# Shaping a minibinder against a CueP family protein

Our starting design is a 90-residue helical minibinder that rests its second and fifth helices against strands and loops of a CueP family metal-binding protein from Actinomycetes. Nothing here comes from experiment: every structure and binding effect is a computational prediction.

The target: MLASRGLSGKSPQEVVEALDQDPTARPLPLMASVRYDEVTLDDGTTQATLPLDGDEFYISVAPYESRTHDCYFHSLGTCQGELTNTDVHVTVVSEDGETLVDEDATTYANGFVGFWVPKDVSGTVTVTKDGKTGEVAFSSDKEGATCITTLQLV

The starting binder: GLYSPELDEIVEELAEELKKNKDPFRALRRILDEYREEYSDDEIEAILERARETFTDEYFDRLGVSERKRRKMKNALEEIKQILQILRNQ

The predicted pose of the binder on its target:
């Protein structure tokens, strides 16, 4: 499963990043769903679970202007956003006012951009592109969504 | 093939099973294996598509399903559809 994709020996976090950033057109021939404490992998024949035991939670956001889709757990192999390979600025701030992410980024070929934040916090994700901005709440709790597709740039 | 009242009955049973399980995806993954012993892959696609059409906010309101749970149930359908496509392409 992982070896055939050149991912053997990578940490679970590195697998998440490599698959999300993989420029191959979706859908991939691998279901890979990111959750609070695991990545669920399924290639139809074999099911596997990679633990995400650390104190970090993955969120991946696909900012949009015109159209979006609904998702909850980010699917590394199928989720597709509108704005591919697009320069944005991303800010993630906790409810307590701590800046968790504040950086220029380029959305991946799948239209997403992903970040690791502490587990069990709540806050706000803000994305700016060419003077347009969008903002949505997030929560990195045990049942939290790892996929954000509701951030509209206006 | 399955005709409409049979699909609706199957989807109602599916919805109740997903509602009662903490992890709708794991439940639906087991159900997919069971369905593949009983139904063709075309029939399973029809079941999943009917479920997607049935899982509206109005439907979930009638079932008493929380907003987070309904989003997880819809997400599980999409993940299982991906797995079925992978299986069909093998």
């Amino acid at each position: 499963m992982l070896a055939s994709r050149g991912l053997s020996g990578k940490s679970p976090q590195e697998v998440v990043e490599a698959l999300d950033q993989d420029p191959t057109a979706r859908p991939l021939p691998l279901m890979a769903s990111v959750r609070y404490d695991e990545v669920t992998l399924d290639d139809g024949t074999t099911q596997a679970t990679l633990p995400l035991d650390g104190d970090e939670f993955y969120i991946s956001v696909a900012p949009y202007e015109s159209r979006t889709h609904d998702c909850y757990f980010h699917s590394l192999g199928t989720c597709q956003g509108e704005l591919t390979n697009t320069d944005v600025h991303v800010t993630v701030v906790s409810e307590d006012g701590e800046t968790l992410v504040d950086e220029d980024a380029t959305t991946y070929a799948n239209g997403f951009v992903g970040f690791w934040v502490p587990k069990d916090v709540s806050g706000t994700v803000t994305v700016t592109k060419d003077g347009k901005t969008g903002e949505v709440a997030f929560s990195s709790d045990k049942e939290g969504a790892t996929c954000i597709t509701t951030l509209q740039l206006v | 093939g399955l005709y409409s009242p049979e699909l609706d009955e199957i989807v109602e049973e599916l919805a109740e099973e997903l509602k009662k399980n903490k992890d709708p995806f794991r439940a639906l993954r087991r159900i997919l294996d069971e369905y593949r012993e009983e139904y063709s892959d075309d029939e399973i696609e029809a079941i999943l598509e009917r479920a997607r059409e049935t899982f509206t906010d109005e439907y979930f309101d009638r079932l008493g399903v929380s907003e987070r749970k309904r989003r997880k149930m819809k997400n599980a359908l999409e993940e299982i559809k991906q797995i079925l496509q992978i299986l069909r392409n093998q």

On the binder, Asp23, Arg26 and Arg29 form salt bridges with target Arg35, Glu38 and Asp42, respectively. Helix 5 runs from the target loop around Tyr72 and Phe73 to the patch around Pro29 and Met31. We compare each mutant with its parent, the best design so far, and substitutions are always in the binder.

## Mutant 1

With serine in place of Arg29, histidine in place of Arg68 and methionine in place of Gln82, the design is predicted to bind far less strongly. The parent's arginines pair with target Asp42 and Asp141, and its glutamine hydrogen-bonds to target Ser75. Losing those links may be responsible, but the mutant has no reliable placement to inspect.

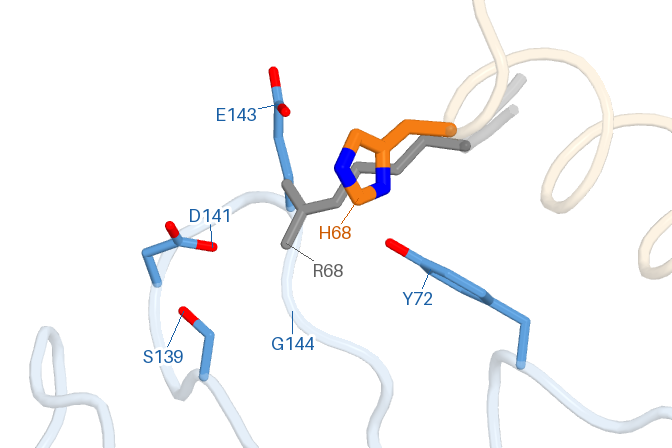
Histidine in place of Arg68 near target Tyr72, Asp141 and Glu143, with the old side chain gray, the new one orange and target residues blue. In every panel, a dashed line is a polar contact in that particular model; the discussion ignores those that don't recur across predictions.

## Mutant 2

Put asparagine in place of Arg29, valine in place of Arg68 and threonine in place of Gln82, and the result should come out far behind the parent. Again both positive charges go, and the binder's position becomes uncertain. We cannot separate the three effects.

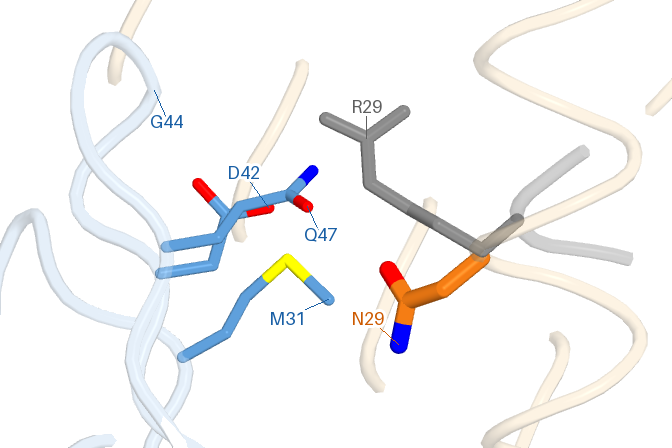
Asparagine in place of Arg29, near target Asp42, Gly44 and Gln47.

## Mutant 3

Asparagine in place of Glu79, glutamate in place of Leu87 and arginine in place of Gln90 make a much weaker predicted binder. In the parent, Glu79 bonds to target Ser33 and Arg35, while the other two meet the target's Asp43 to Thr45 loop. A new acid might be repelled there, though we lack a dependable structure to check.

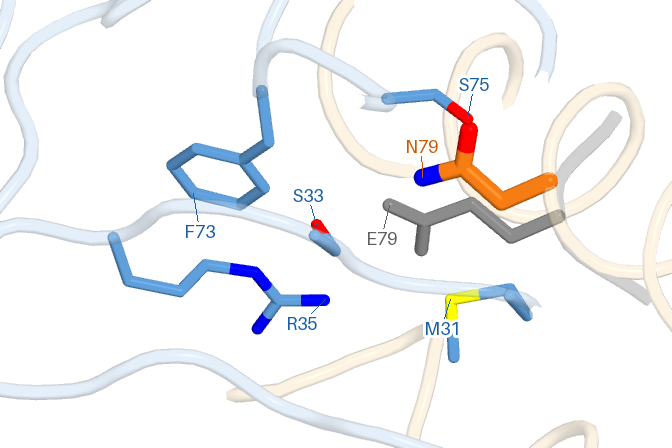
Asparagine in place of Glu79, overlaid on the parent's pose near target Met31, Ser33 and Arg35.

## Mutant 4

With isoleucine in place of Arg29, leucine in place of Lys74 and tyrosine in place of Leu87, we expect weaker binding. Tyr87 adds a hydrogen bond to target Asp42, but Ile29 gives up the salt bridge to that same acid, plausibly a poor trade. Position 74 has little contact to lose.

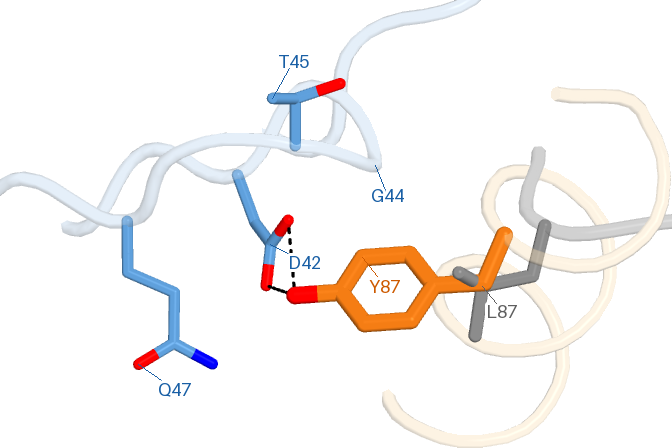
Tyrosine in place of Leu87, near target Asp42 and Gly44.

## Mutant 5

If histidine in place of Gln82 is tested, it should come out ahead of the parent. Glutamine hydrogen-bonds to target Ser75 and touches Thr78. Histidine bonds instead to the target's Leu28 backbone and nestles against Met31, Gly77 and Thr78. A compact ring that both packs and hydrogen-bonds seems to suit this spot. This becomes our parent.

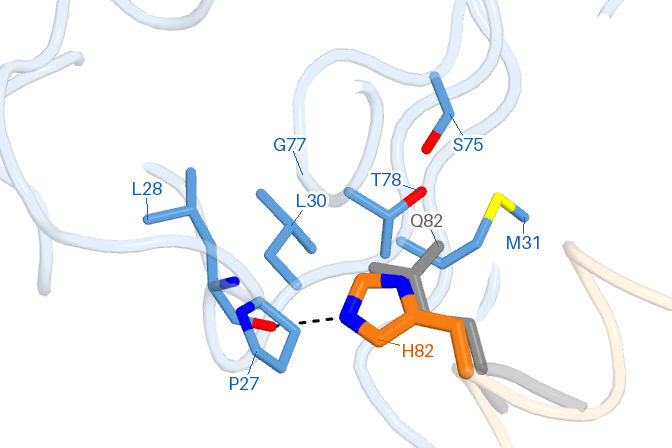
Histidine in place of Gln82, among target Leu28, Met31, Ser75, Gly77 and Thr78.

## Mutant 6

Glutamine in place of Arg26, phenylalanine in place of Tyr59 and aspartate in place of Glu79 give a stronger predicted binder. Position 26 trades its salt bridge with target Glu38 for a hydrogen bond to Gln47. The shorter Asp79 still touches target Met31 but releases Ser33 and Arg35, and position 59 makes no lasting contact either way. Those changes don't readily explain the gain, although binder Arg68 picks up a salt bridge to target Asp141. We carry all three forward.

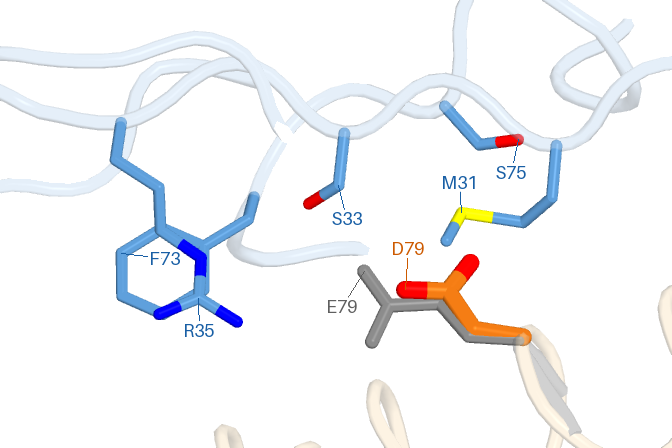
Aspartate in place of Glu79, near target Met31, Ser33 and Arg35.

## Mutant 7

With glutamine back in place of His82, predicted binding falls sharply. The ring that meets target Leu28 and Met31 is gone, and no convincing arrangement emerges. The starting design docks with glutamine here, so the latest substitutions may have increased reliance on histidine.

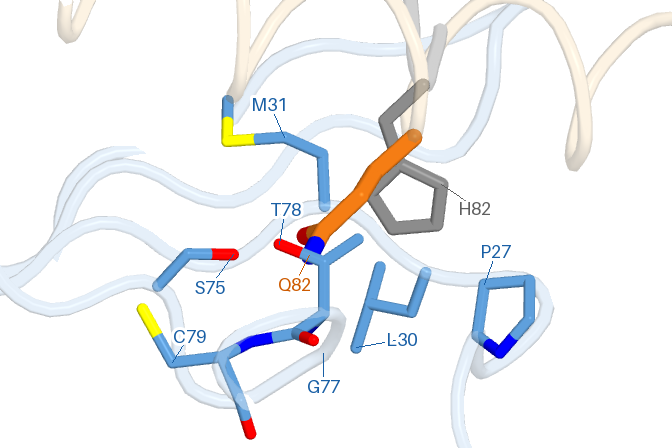
Glutamine in place of His82, overlaid on the parent's pose near target Met31, Gly77 and Thr78.

## Mutant 8

Leucine in place of each of His82, Ile83 and Ile86 should leave us far behind the parent. Leu82 still touches target Met31 and Thr78, but its side chain cannot hydrogen-bond to Leu28. Leu83 loses target Met31, while Leu86 keeps its neighbors and adds target Asp43. Either loss could contribute.

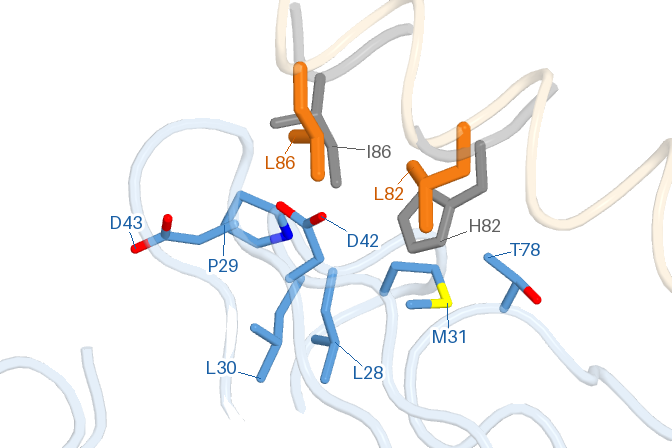
Leucine in place of Ile86 and His82, near target Leu28, Pro29, Leu30, Met31 and Thr78.

## Mutant 9

Tyrosine in place of Phe25, arginine in place of Gln26 and tyrosine in place of His82 yield a weaker modelled binder. Tyr25 leaves target Met31 and bonds to Asp42, Arg26 recovers target Glu38, and Tyr82 keeps the backbone bond to target Leu28. Attractive polar contacts alone apparently don't guarantee improvement.

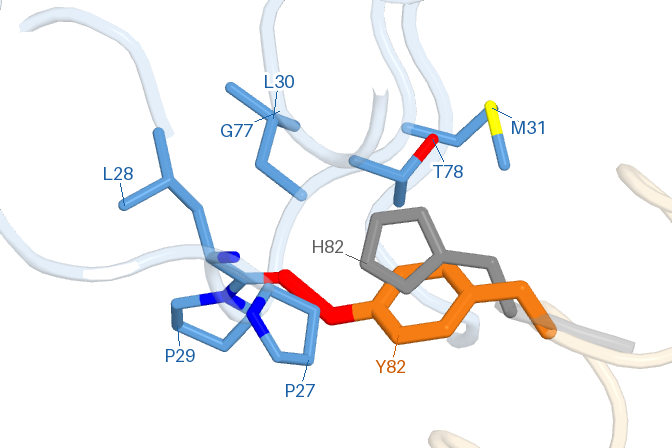
Tyrosine in place of His82, near target Pro27, Leu28, Met31 and Thr78.

## Mutant 10

With aspartate in place of Ser4, asparagine in place of His82 and alanine in place of Gln85, the design is expected to bind less strongly. Position 4 has no stable partner, and Gln85 only grazes target Pro27. Suspicion therefore falls on Asn82, which bonds to target Thr78 but loses Leu28, Met31 and Gly77.

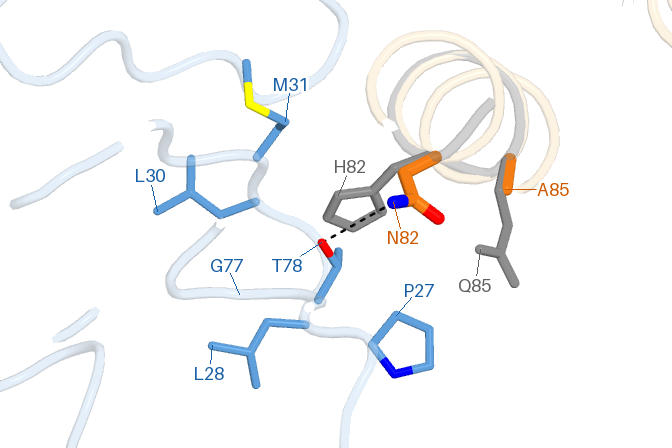
Asparagine in place of His82 and alanine in place of Gln85, near target Pro27, Leu28 and Thr78.

## Mutant 11

If we test serine in place of Lys74 with valine in place of Asp79, the pair should trail the parent badly. In this parent, Lys74 pairs with target Asp70 and Asp79 lies against target Met31. Both charges disappear, and without a trustworthy placement we cannot say which change matters.

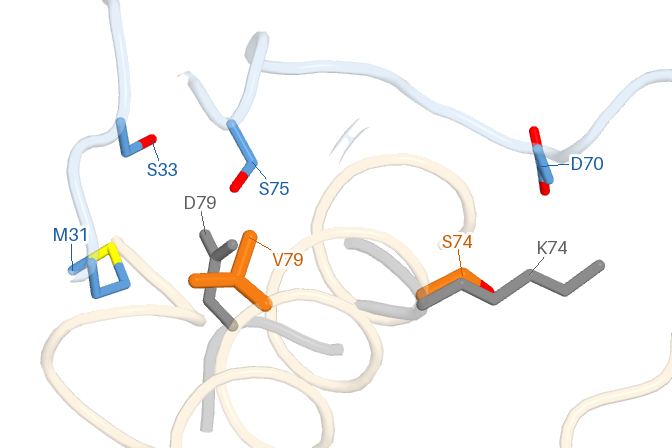
Valine in place of Asp79 and serine in place of Lys74, overlaid on the parent's pose near target Met31 and Asp70.

## Mutant 12

Isoleucine in place of Lys72 and aspartate in place of Asn75 make a stronger predicted binder than the parent. Ile72 sacrifices a salt bridge to target Glu143 but stays against target Tyr72 and Phe73, and Asp75 preserves the hydrogen bonds to their backbone. A nonpolar side chain may suit those rings, and a carboxylate is a good acceptor for backbone amides. We cannot divide the credit, and both go forward.

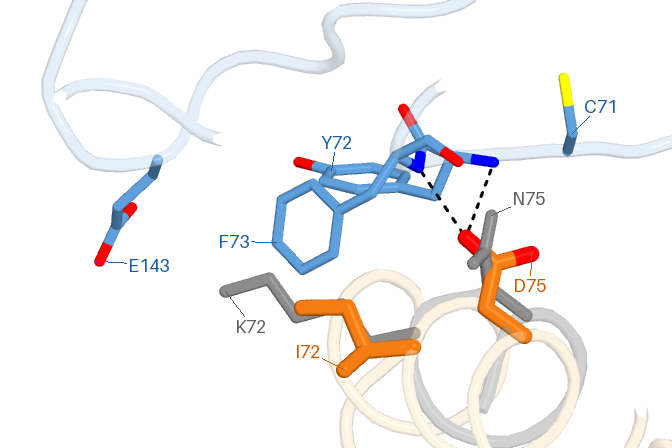
Aspartate in place of Asn75 and isoleucine in place of Lys72, near target Tyr72, Phe73 and Glu143.

## Mutant 13

With serine in place of Asp23, computed binding is far weaker. Asp23 pairs with target Arg35, despite sitting near the like-charged Glu38. Without it the binder cannot be placed with confidence, suggesting that this salt bridge is an anchor.

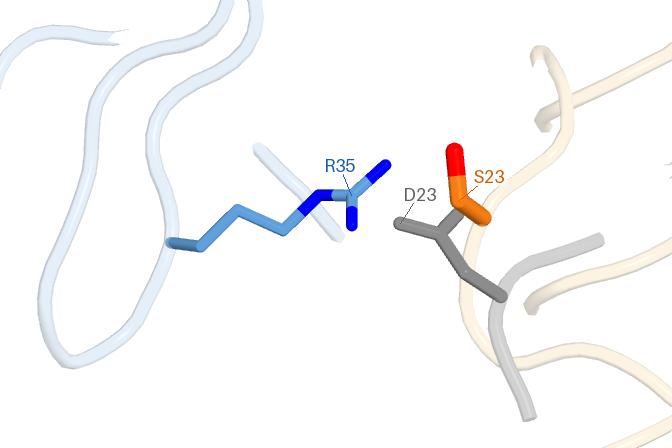
Serine in place of Asp23, overlaid on the parent's pose beside target Arg35.

## Mutant 14

Tested alone, tyrosine in place of His82 should finish behind the parent. It keeps the bond to target Leu28 and adds Pro27 and Leu30, but loses Gly77. Farther away, binder Gln26 releases target Gln47. Perhaps the larger ring shifts how the binder sits.

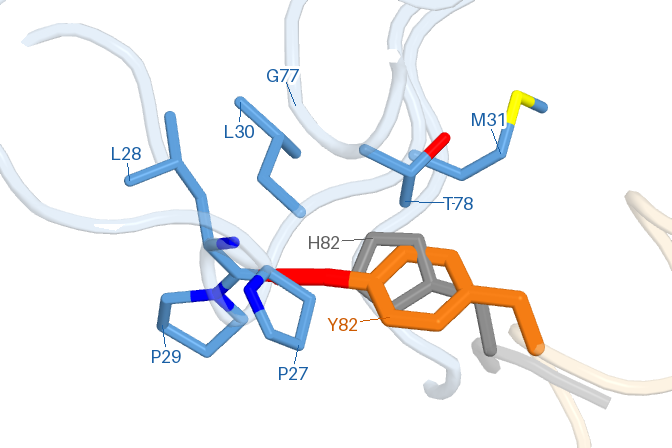
Tyrosine in place of His82, among target Pro27, Leu28, Leu30, Met31 and Gly77.

## Mutant 15

Valine in place of Arg29 and isoleucine in place of Arg71 give a weaker predicted binder. The arginines pair with target Asp42 and Asp70 and bond to the target backbone. Val29 merely brushes target Gln47, while Ile71 rests on target Cys71 and Tyr72. Binder Lys74 takes over the bridge to target Asp70, apparently without making up the loss.

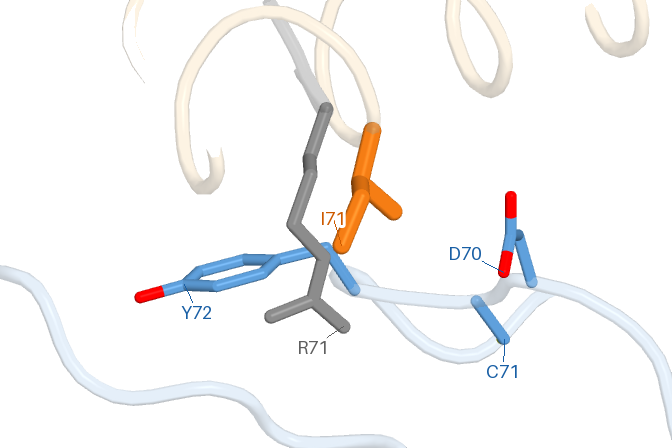
Isoleucine in place of Arg71, near target Asp70, Cys71 and Tyr72.

## What this target wants

Our best design is mutant 12, predicted to bind far more strongly than the start, with a confidently modelled interface. It carries Gln26, Phe59, Ile72, Asp75, Asp79 and His82.

Its sequence: GLYSPELDEIVEELAEELKKNKDPFQALRRILDEYREEYSDDEIEAILERARETFTDEFFDRLGVSERKRRIMKDALEDIKHILQILRNQ

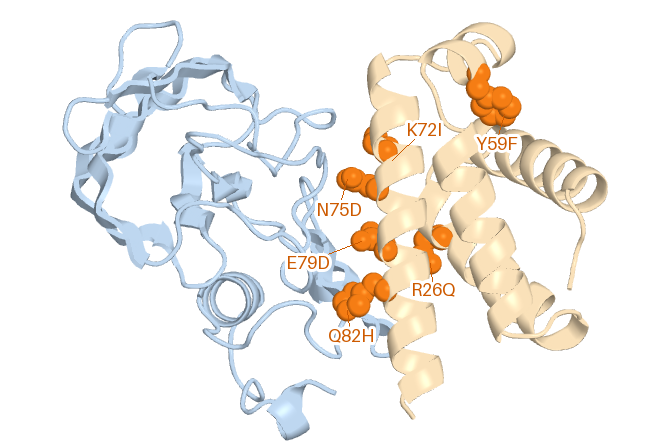
The final complex, with the target pale blue, the binder pale orange and side chains that differ from the start as orange spheres.

The predictions most clearly favor histidine at binder position 82, joining ring packing to a bond with the target's Leu28 backbone, and aspartate at 23, facing target Arg35. Single substitutions support both.

On the less direct evidence of combined substitutions, they favor binder arginines at 29 and 71 for target Asp42 and Asp70, nonpolar Ile72 and hydrogen-bonding Asp75 for the target's aromatic loop, and a short acid at 79. Binder Phe25, Ile83 and Ile86 supply nonpolar cover for target Pro29 through Met31.

The predictions argue against stripping out those charged partners, and against glutamine, asparagine, leucine or tyrosine at binder position 82. Nor do they reward every salt bridge: the best design gives up those at binder positions 26, 72 and 79.